Designing a minibinder against an Mrr-like N-terminal domain

The binder covers a surface made of several helices and their neighbouring loops on an Mrr-like N-terminal domain-containing restriction system protein from Nitrospiraceae. The starting minibinder has 75 residues, with three helices and a long loop after the first. All structures and binding outcomes here are computed, and none is measured.

Target sequence: MDDSSVVERGRNLIKDLKSHVIDTFSKDPRGRLQGEGLGNSEIEKLAGLEIPLDRPPSKKQEHWLTWTIVQRLVADGFVEPVFTKKTKYRLTGMSDHHT

Starting binder sequence: SREYREAEREFRRVRDRFSDEEDELGINPGDDELDGPLTPAQQALVDAMFEAPQQLLANGDLLILLRAARRRRQQ

Predicted starting complex, target first:
């Protein structure tokens, strides 16, 4: 399998994964516009993205995958942080414009 | 399984690649205790870190891990 084909597959899969996470936010009232928000661990559980790594897992790197995806969605404008004592995340209302 | 353990090792290797920069910039991925928006330097690191999930998907390692997690949920 050449590198170009692998890169293209990775790009397509990440688009599907981003859409899945957006859908997950939309199905919970806390994740919708003006909701109180979902924490990183909450969205990870709801989206089915928990990775059963090492025993014991590192505290600093718990939920790394989901956190990284959520930050990308923030940068893309689909998700916004709610800055309380614990940062939570919710949809911005831009989810209907998947460009 | 051996396939799963290889995928887990690669996931950890990729995740840990950014550990020193995370410490220097005060980022703790997966931590919900941010005080505000990321600084430009923090944002640049996070943007670079996002390449890692794409790579893990492209090489199949992340799919191996996610399939195993799905099977556990069905039990």
């Amino acid at each position: 399998m050449d590198d170009s084909s692998v890169v293209e597959r990775g790009r397509n899969l990440i688009k599907d994964l981003k859409s899945h996470v957006i859908d997950t936010f939309s199905k919970d009232p806390r994740g919708r516009l003006q909701g109180e928000g979902l924490g990183n661990s909450e969205i990870e559980k709801l989206a089915g993205l928990e990775i059963p790594l090492d025993r014991p897992p590192s505290k600093k790197q718990e939920h790394w995958l989901t956190w990284t995806i959520v930050q990308r969605l923030v940068a893309d404008g689909f998700v916004e942080p709610v800055f309380t004592k614990k940062t939570k995340y919710r949809l911005t209302g831009m989810s209907d414009h998947h460009t | 399984s051996r396939e799963y353990r290889e995928a887990e090792r690669e996931f950890r290797r990729v995740r840990d690649r950014f550990s020193d920069e995370e410490d220097e910039l005060g980022i703790n991925p997966g931590d919900d205790e941010l005080d505000g928006p990321l600084t430009p330097a923090q944002q640049a690191l996070v943007d670079a870190m996002f390449e890692a999930p794409q790579q893990l998907l492209a090489n199949g390692d992340l799919l191996i891990l996610l399939r195993a997690a799905r099977r556990r949920r069905q039990q």

Each design adds substitutions to the best design so far, initially the starting binder, and is compared with it.

Suppose the binder's first helix receives S19G. Is that an upgrade for predicted binding? No, more of a wash. Ser19 only grazes the target's Gln61, and glycine only grazes its Lys60, while the binder's Glu22 gains a salt bridge to that lysine. The serine side chain seems to contribute little here, and the starting design stays.

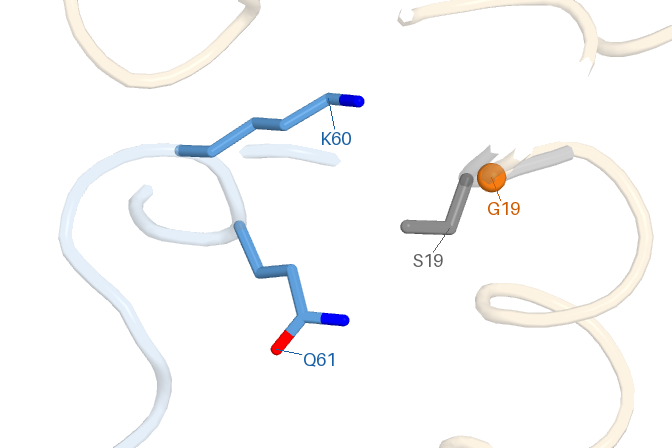
S19G near the target's Lys60 and Gln61, with the old side chain in gray, the new in orange and target residues in blue. Dashes in these pictures mark polar contacts in a single prediction; a bond that most other predictions lack is treated as absent in the text.

True or false: is A58G/L65V predicted to bind less tightly than the best design so far? False; it is roughly equal. In the second helix, position 58 hydrogen bonds to the target's Arg9 through its backbone, which glycine does too. In the third, valine takes over leucine's contact with the target's Ile51. The binder loses some hold on the target's Pro52 but gains some on Glu50. Neither substitution is kept.

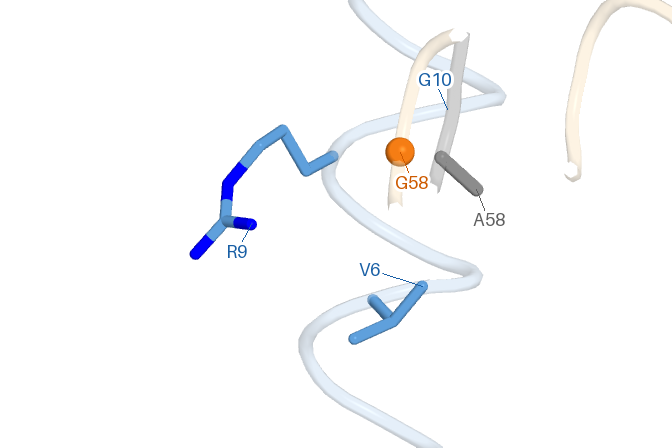
A58G beside the target's Val6, Arg9 and Gly10.

Is L57Q predicted to be the better binder? No, it is predicted to be far worse, with no reliable placement on the target. The binder's Leu57, in the second helix, rests against the target's Leu13 and Ile14. Glutamine probably puts a polar amide on a greasy patch that offers it no good partner. Leucine stays.

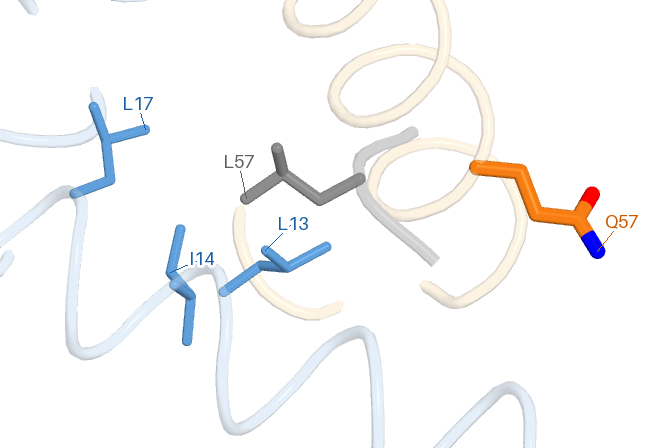
L57Q overlaid on the earlier design's pose, with the target's Leu13, Ile14 and Leu17.

Suppose D35K/R70A is swapped in. Does predicted binding improve? Yes, and this becomes the best design so far. Loop position 35 skims the target's Phe83 with either side chain, and position 70, in the third helix, has no lasting target contact before or after. Elsewhere, the binder's Leu34 settles against the target's Phe83 and its Met49 against Trp67. The benefit may be indirect, and neither substitution can be credited alone.

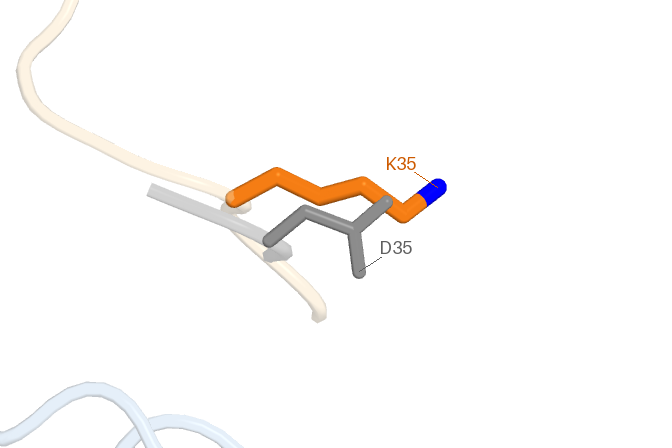
D35K, with no target residue close enough to be drawn.

True or false: does L65M weaken predicted binding? True, so leucine stays. Both side chains lie against the target's Ile51, but the binder's loop loses the backbone hydrogen bond from Gly30 to the target's Lys60 and the contact of Leu34 with Phe83. Branched leucine and valine may sit more snugly than flexible methionine, though the local contacts do not show why.

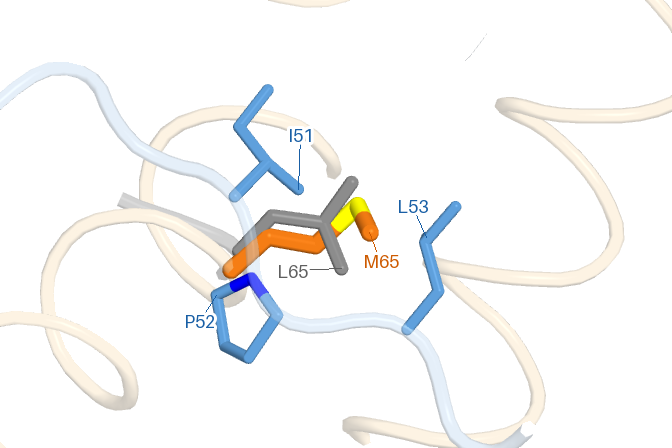
L65M beside the target's Ile51, Pro52 and Leu53.

Is E8K expected to bind better? No, far worse: no dependable complex emerges, and the substitution is dropped. The binder's Glu8, in the first helix, leans on the target's Leu53 and Asp54 and hydrogen bonds to the backbone of Asp54 and Arg55. Lysine might seem a better partner for Asp54, but it cannot accept hydrogen bonds, and in this design it may crowd positive charge near the binder's Arg12 and the target's Arg55.

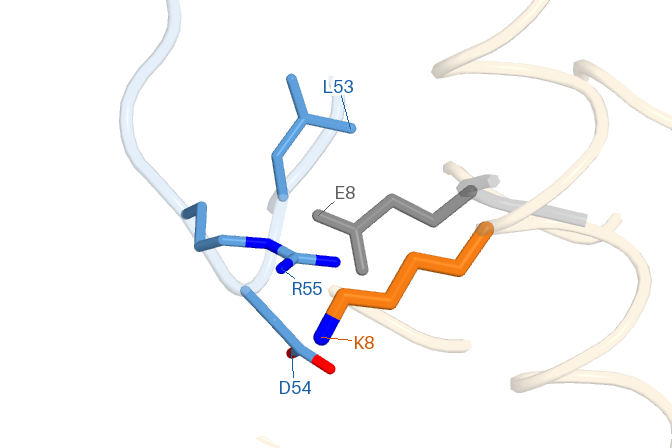
E8K overlaid on the earlier design's pose, with the target's Leu53, Asp54 and Arg55.

Suppose the binder's loop takes P29E. Is that a predicted upgrade? No, a large downgrade, leaving no trustworthy binding position. Pro29 nestles against the target's Trp64 and Trp67. Proline both stiffens a loop and offers a nonpolar ring to aromatic faces, and a flexible, charged glutamate probably fails at both jobs. Proline is retained.

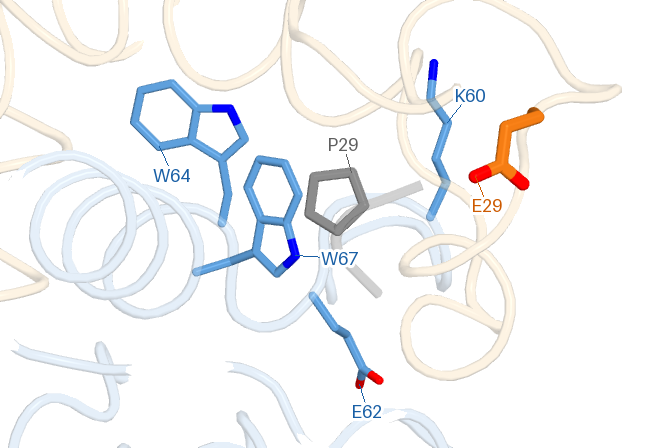
P29E overlaid on the earlier design's pose, with the target's Lys60, Glu62, Trp64 and Trp67.

True or false: is D16E/L66Q predicted to bind less tightly? True, far less, and it is discarded. In the first helix, Asp16 hydrogen bonds to the target's Gln61, which the longer glutamate only brushes. In the third, Leu66 fits against the target's Leu49 and Ile51, which glutamine hardly reaches. Binder contacts with the target's Trp64 and Trp67 also slip. Lost hydrophobic packing is a plausible cause, but the two substitutions are not separated.

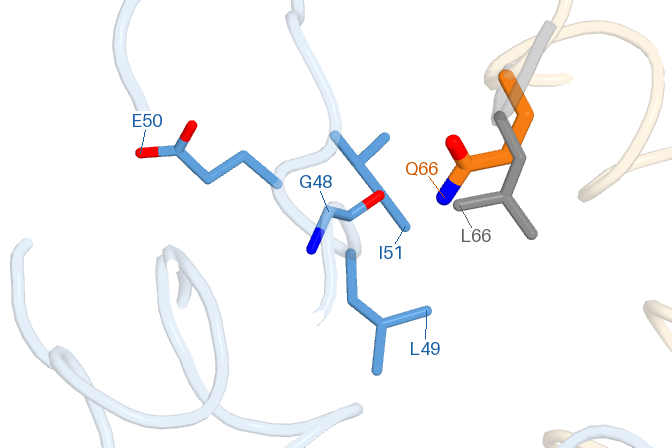
L66Q beside the target's Gly48, Leu49, Glu50 and Ile51.

Does R12D/L38Y come out as the better predicted binder? No, it comes out worse and is set aside. Locally it looks attractive: in the first helix, aspartate turns a like-charge encounter with the target's Arg55 into a salt bridge, and in the loop, tyrosine hydrogen bonds to the target's Trp67, where leucine only skimmed Gln71. However, the binder's Asp47 loses its salt bridge to the target's Arg72, Phe50 leaves Lys18, and Phe18 leaves Trp64. These losses may outweigh the gains.

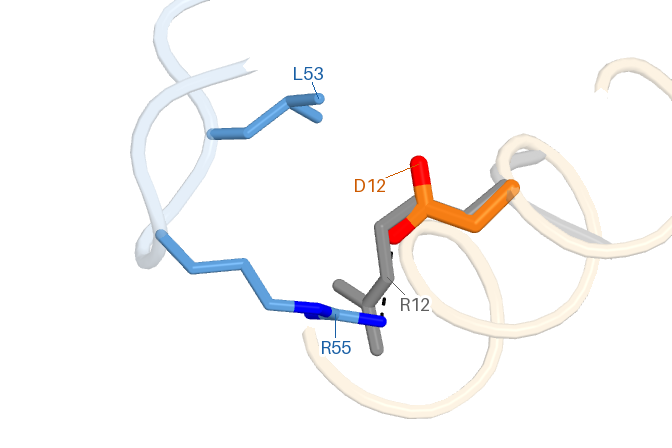
R12D near the target's Leu53 and Arg55.

Suppose L62F goes into the third helix. Does that help predicted binding? No, it hurts greatly, and leucine stays. The binder's Leu62 meets the target's Leu65. Phenylalanine keeps that contact and adds the target's Ile51, while the binder's Leu34 loses Phe83. The contacts do not explain so large a drop, though a rigid ring may be too bulky for the space.

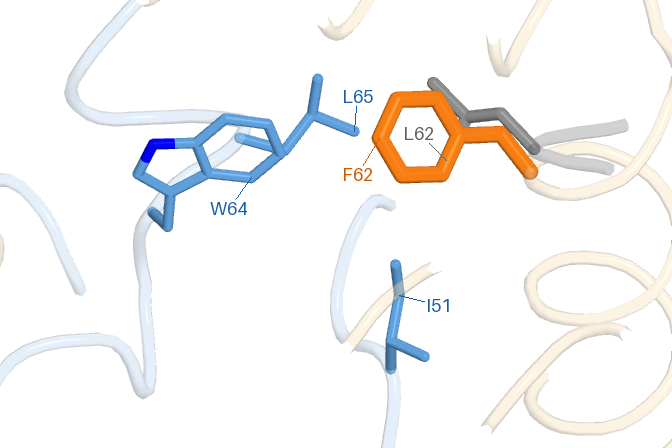
L62F among the target's Ile51, Trp64 and Leu65.

True or false: is D23H/L38M the weaker predicted binder? True, and it is not kept. Asp23, in the first helix, forms a salt bridge with the target's Lys60, whereas histidine finds no consistent partner. Methionine at loop position 38 makes fuller contact with the target's Gln71, but other binder contacts with Lys60, Trp67 and Phe83 disappear. The broken salt bridge is a reasonable suspect, although either substitution could contribute.

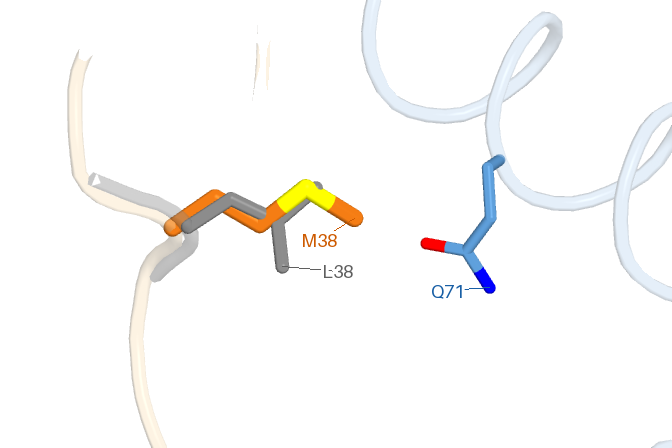
L38M beside the target's Gln71.

Is E33K predicted to be the better binder? Yes, and it becomes the best design so far. The loop's Glu33 only brushes the target's Lys85 and Thr87. Lysine lies along the target's Lys86, and the binder's neighbouring Asp32 gains a hydrogen bond to Thr87. Charge alone would favor glutamate here, so the gain probably comes from lysine's hydrocarbon stem or a better seated loop.

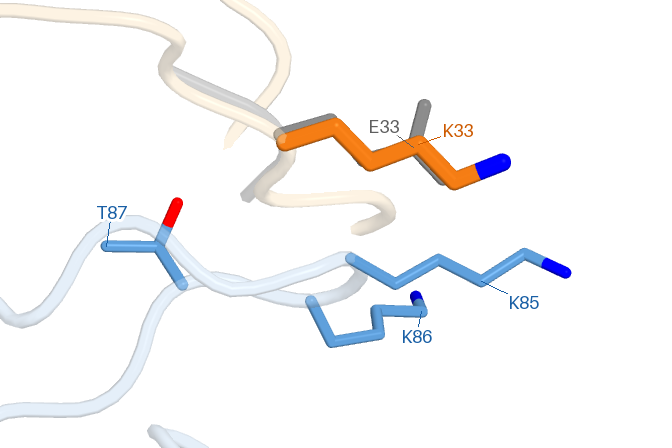
E33K near the target's Lys85, Lys86 and Thr87.

Suppose R12E is introduced. Is that an upgrade in predicted binding? Yes, and it is carried forward. The binder's Arg12 holds a positive charge near the target's Arg55. Glutamate makes only glancing contact with Arg55 and Leu53, and the binder's Glu8 loses its hydrogen bond to the Arg55 backbone. Relief of repulsion is the likely benefit. Aspartate should offer that too, so its earlier result may reflect its shorter side chain or the accompanying L38Y.

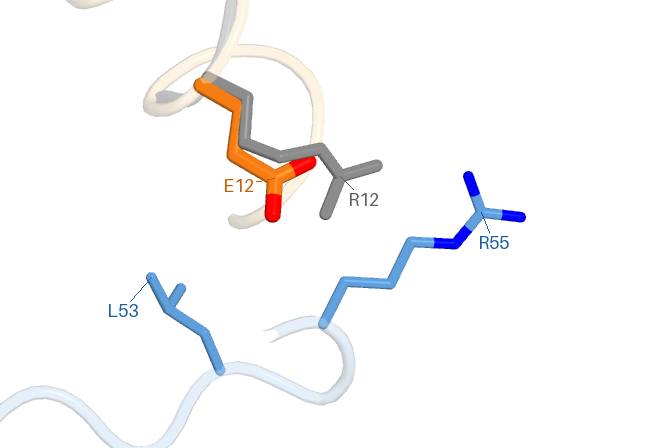
R12E near the target's Leu53 and Arg55.

True or false: does F50Y/P53I/A69K loosen predicted binding? False; it tightens it, giving a new best design so far. In the second helix, Tyr50 keeps phenylalanine's contacts with the target's Ile14, Lys18, Ile69 and Arg72 but gives up Thr68. Ile53 keeps proline's contacts with the target's Trp64 and Leu65 and also reaches Ile14 and Thr68. In the third helix, Lys69 trades alanine's contact with the target's Leu49 for a salt bridge to Glu50. Fuller packing, a more regular helix and charge pairing could all help, but their shares are unknown.

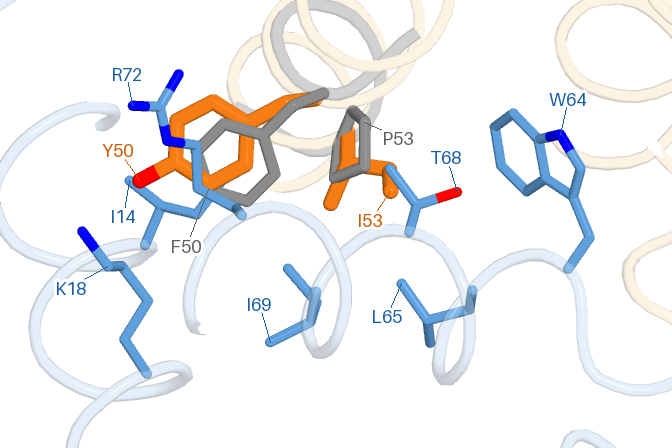
F50Y/P53I among the target's Ile14, Lys18, Trp64, Leu65, Thr68, Ile69 and Arg72.

Is F11W/K35M/L62M expected to be the stronger binder? No, it is expected to be weaker and is dropped. In the first helix, tryptophan keeps Phe11's contacts with the target's Ile51, Leu53 and Trp64 and adds Leu65, which Met62 also touches, as leucine did. Met35 loses the hydrogen bond that lysine now makes to the target's Thr84 backbone, and the binder's Asp31 loses its salt bridge to Lys86. Crowding or a looser loop could be responsible, with no substitution singled out.

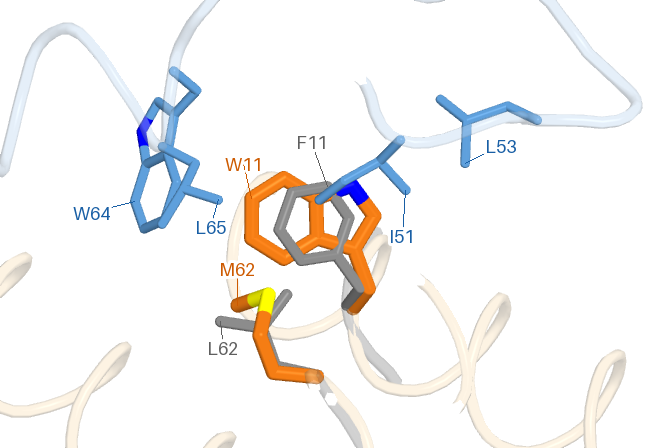
F11W/L62M among the target's Ile51, Leu53, Trp64 and Leu65.

Suppose the loop takes K33R. Is that a predicted step up? No, it makes little difference, and lysine stays. By now the binder's Lys33 only skims the target's Lys85, Lys86 and Thr87. Arginine lies more closely against Lys86 but also brings like charges together, so the two effects may cancel.

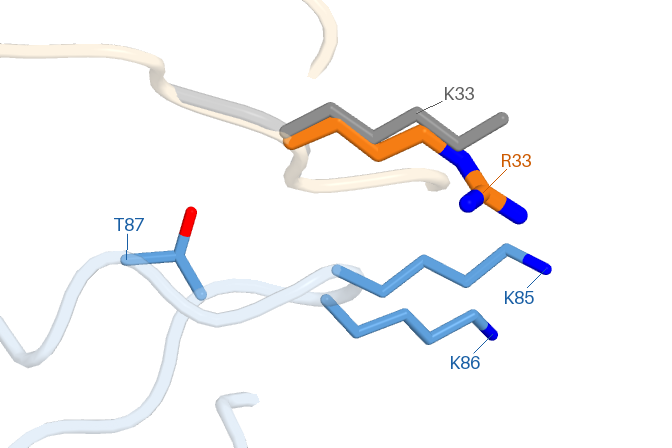
K33R near the target's Lys85, Lys86 and Thr87.

True or false: does E8K, applied to the current best design so far, weaken predicted binding? False; binding is about equal, and glutamate stays. Lysine keeps the contacts with the target's Leu53 and Asp54, forms a salt bridge to Asp54, and hydrogen bonds to the Pro52 backbone in place of Asp54's. Earlier, this same substitution left no dependable complex. Glu12 in place of Arg12 may now make room for a positive charge, or the other retained substitutions may steady the interface.

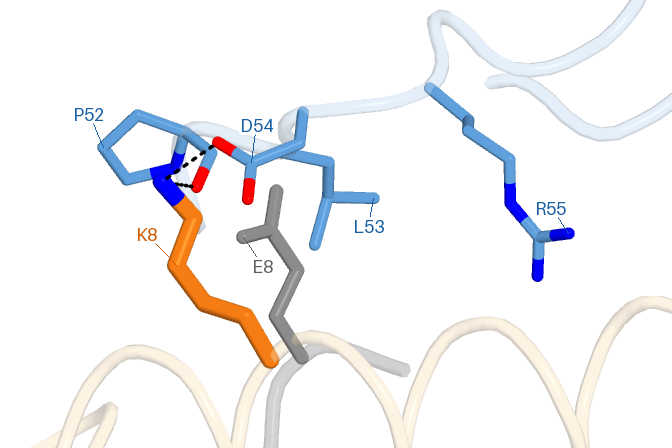
E8K beside the target's Pro52, Leu53, Asp54 and Arg55.

Is D47S/M49Y/L65E predicted to bind better? No, far worse, and it is rejected. In the second helix, Ser47 loses aspartate's salt bridge to the target's Arg72, and Tyr49 touches the target's Trp64 and Thr68 where methionine spanned Trp64 and Trp67. In the third, Glu65 abandons leucine's contact with the target's Ile51. The binder's Tyr4 and Glu8 also lose contacts along the target's Pro52 to Asp54. Any of the three substitutions could contribute.

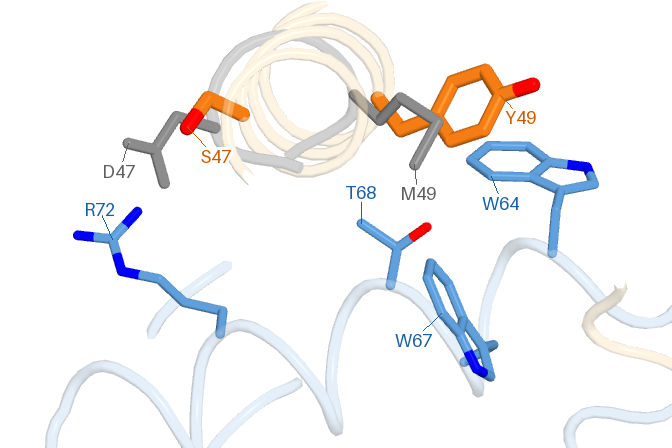
D47S/M49Y near the target's Trp64, Trp67, Thr68 and Arg72.

The best design overall carries R12E/E33K/D35K/F50Y/P53I/A69K/R70A. It has a confidently modelled interface and is predicted to bind far better than the start.

Final binder sequence: SREYREAEREFERVRDRFSDEEDELGINPGDDKLKGPLTPAQQALVDAMYEAIQQLLANGDLLILLRAKARRRQQ

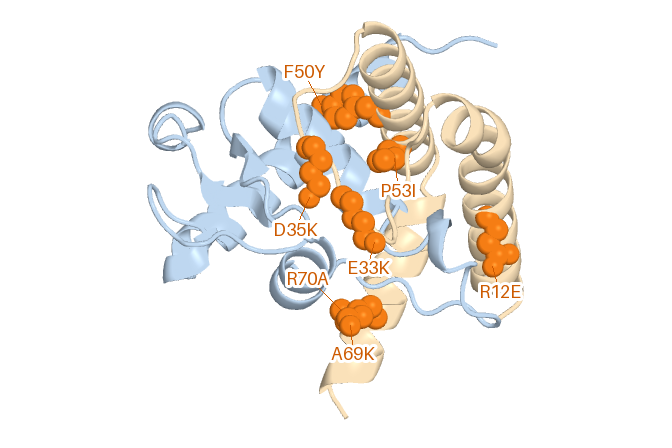
The final complex, with the target in pale blue, the binder in pale orange and side chains that differ from the start as orange spheres.

The predictions favor a well-fitted hydrophobic centre. Single substitutions give the clearest support to the binder's Leu57 on the target's Leu13 and Ile14, Pro29 on Trp64 and Trp67, and Leu62 on the target's Leu65. A branched nonpolar residue at binder position 65 suits the target's Ile51. The binder's Phe11, Met49, Tyr50, Ile53 and Leu66 complete this surface, though they are examined only in combinations.

Around it, the favored design pairs the binder's Asp23 with the target's Lys60, Asp31 with Lys86, Asp47 with Arg72 and Lys69 with Glu50. The binder's Asp32, never varied, ties the loop to the target's Asn40, Trp67, Thr87 and Tyr89. Glutamate is preferred to arginine at binder position 12, lysine or arginine suits position 33, and lysine at position 8 is tolerated only in the later design.

The predictions argue against polar or charged replacements in the hydrophobic centre, an aromatic ring at binder position 62, methionine at 65, and trusting an added contact without checking what the rest of the interface loses.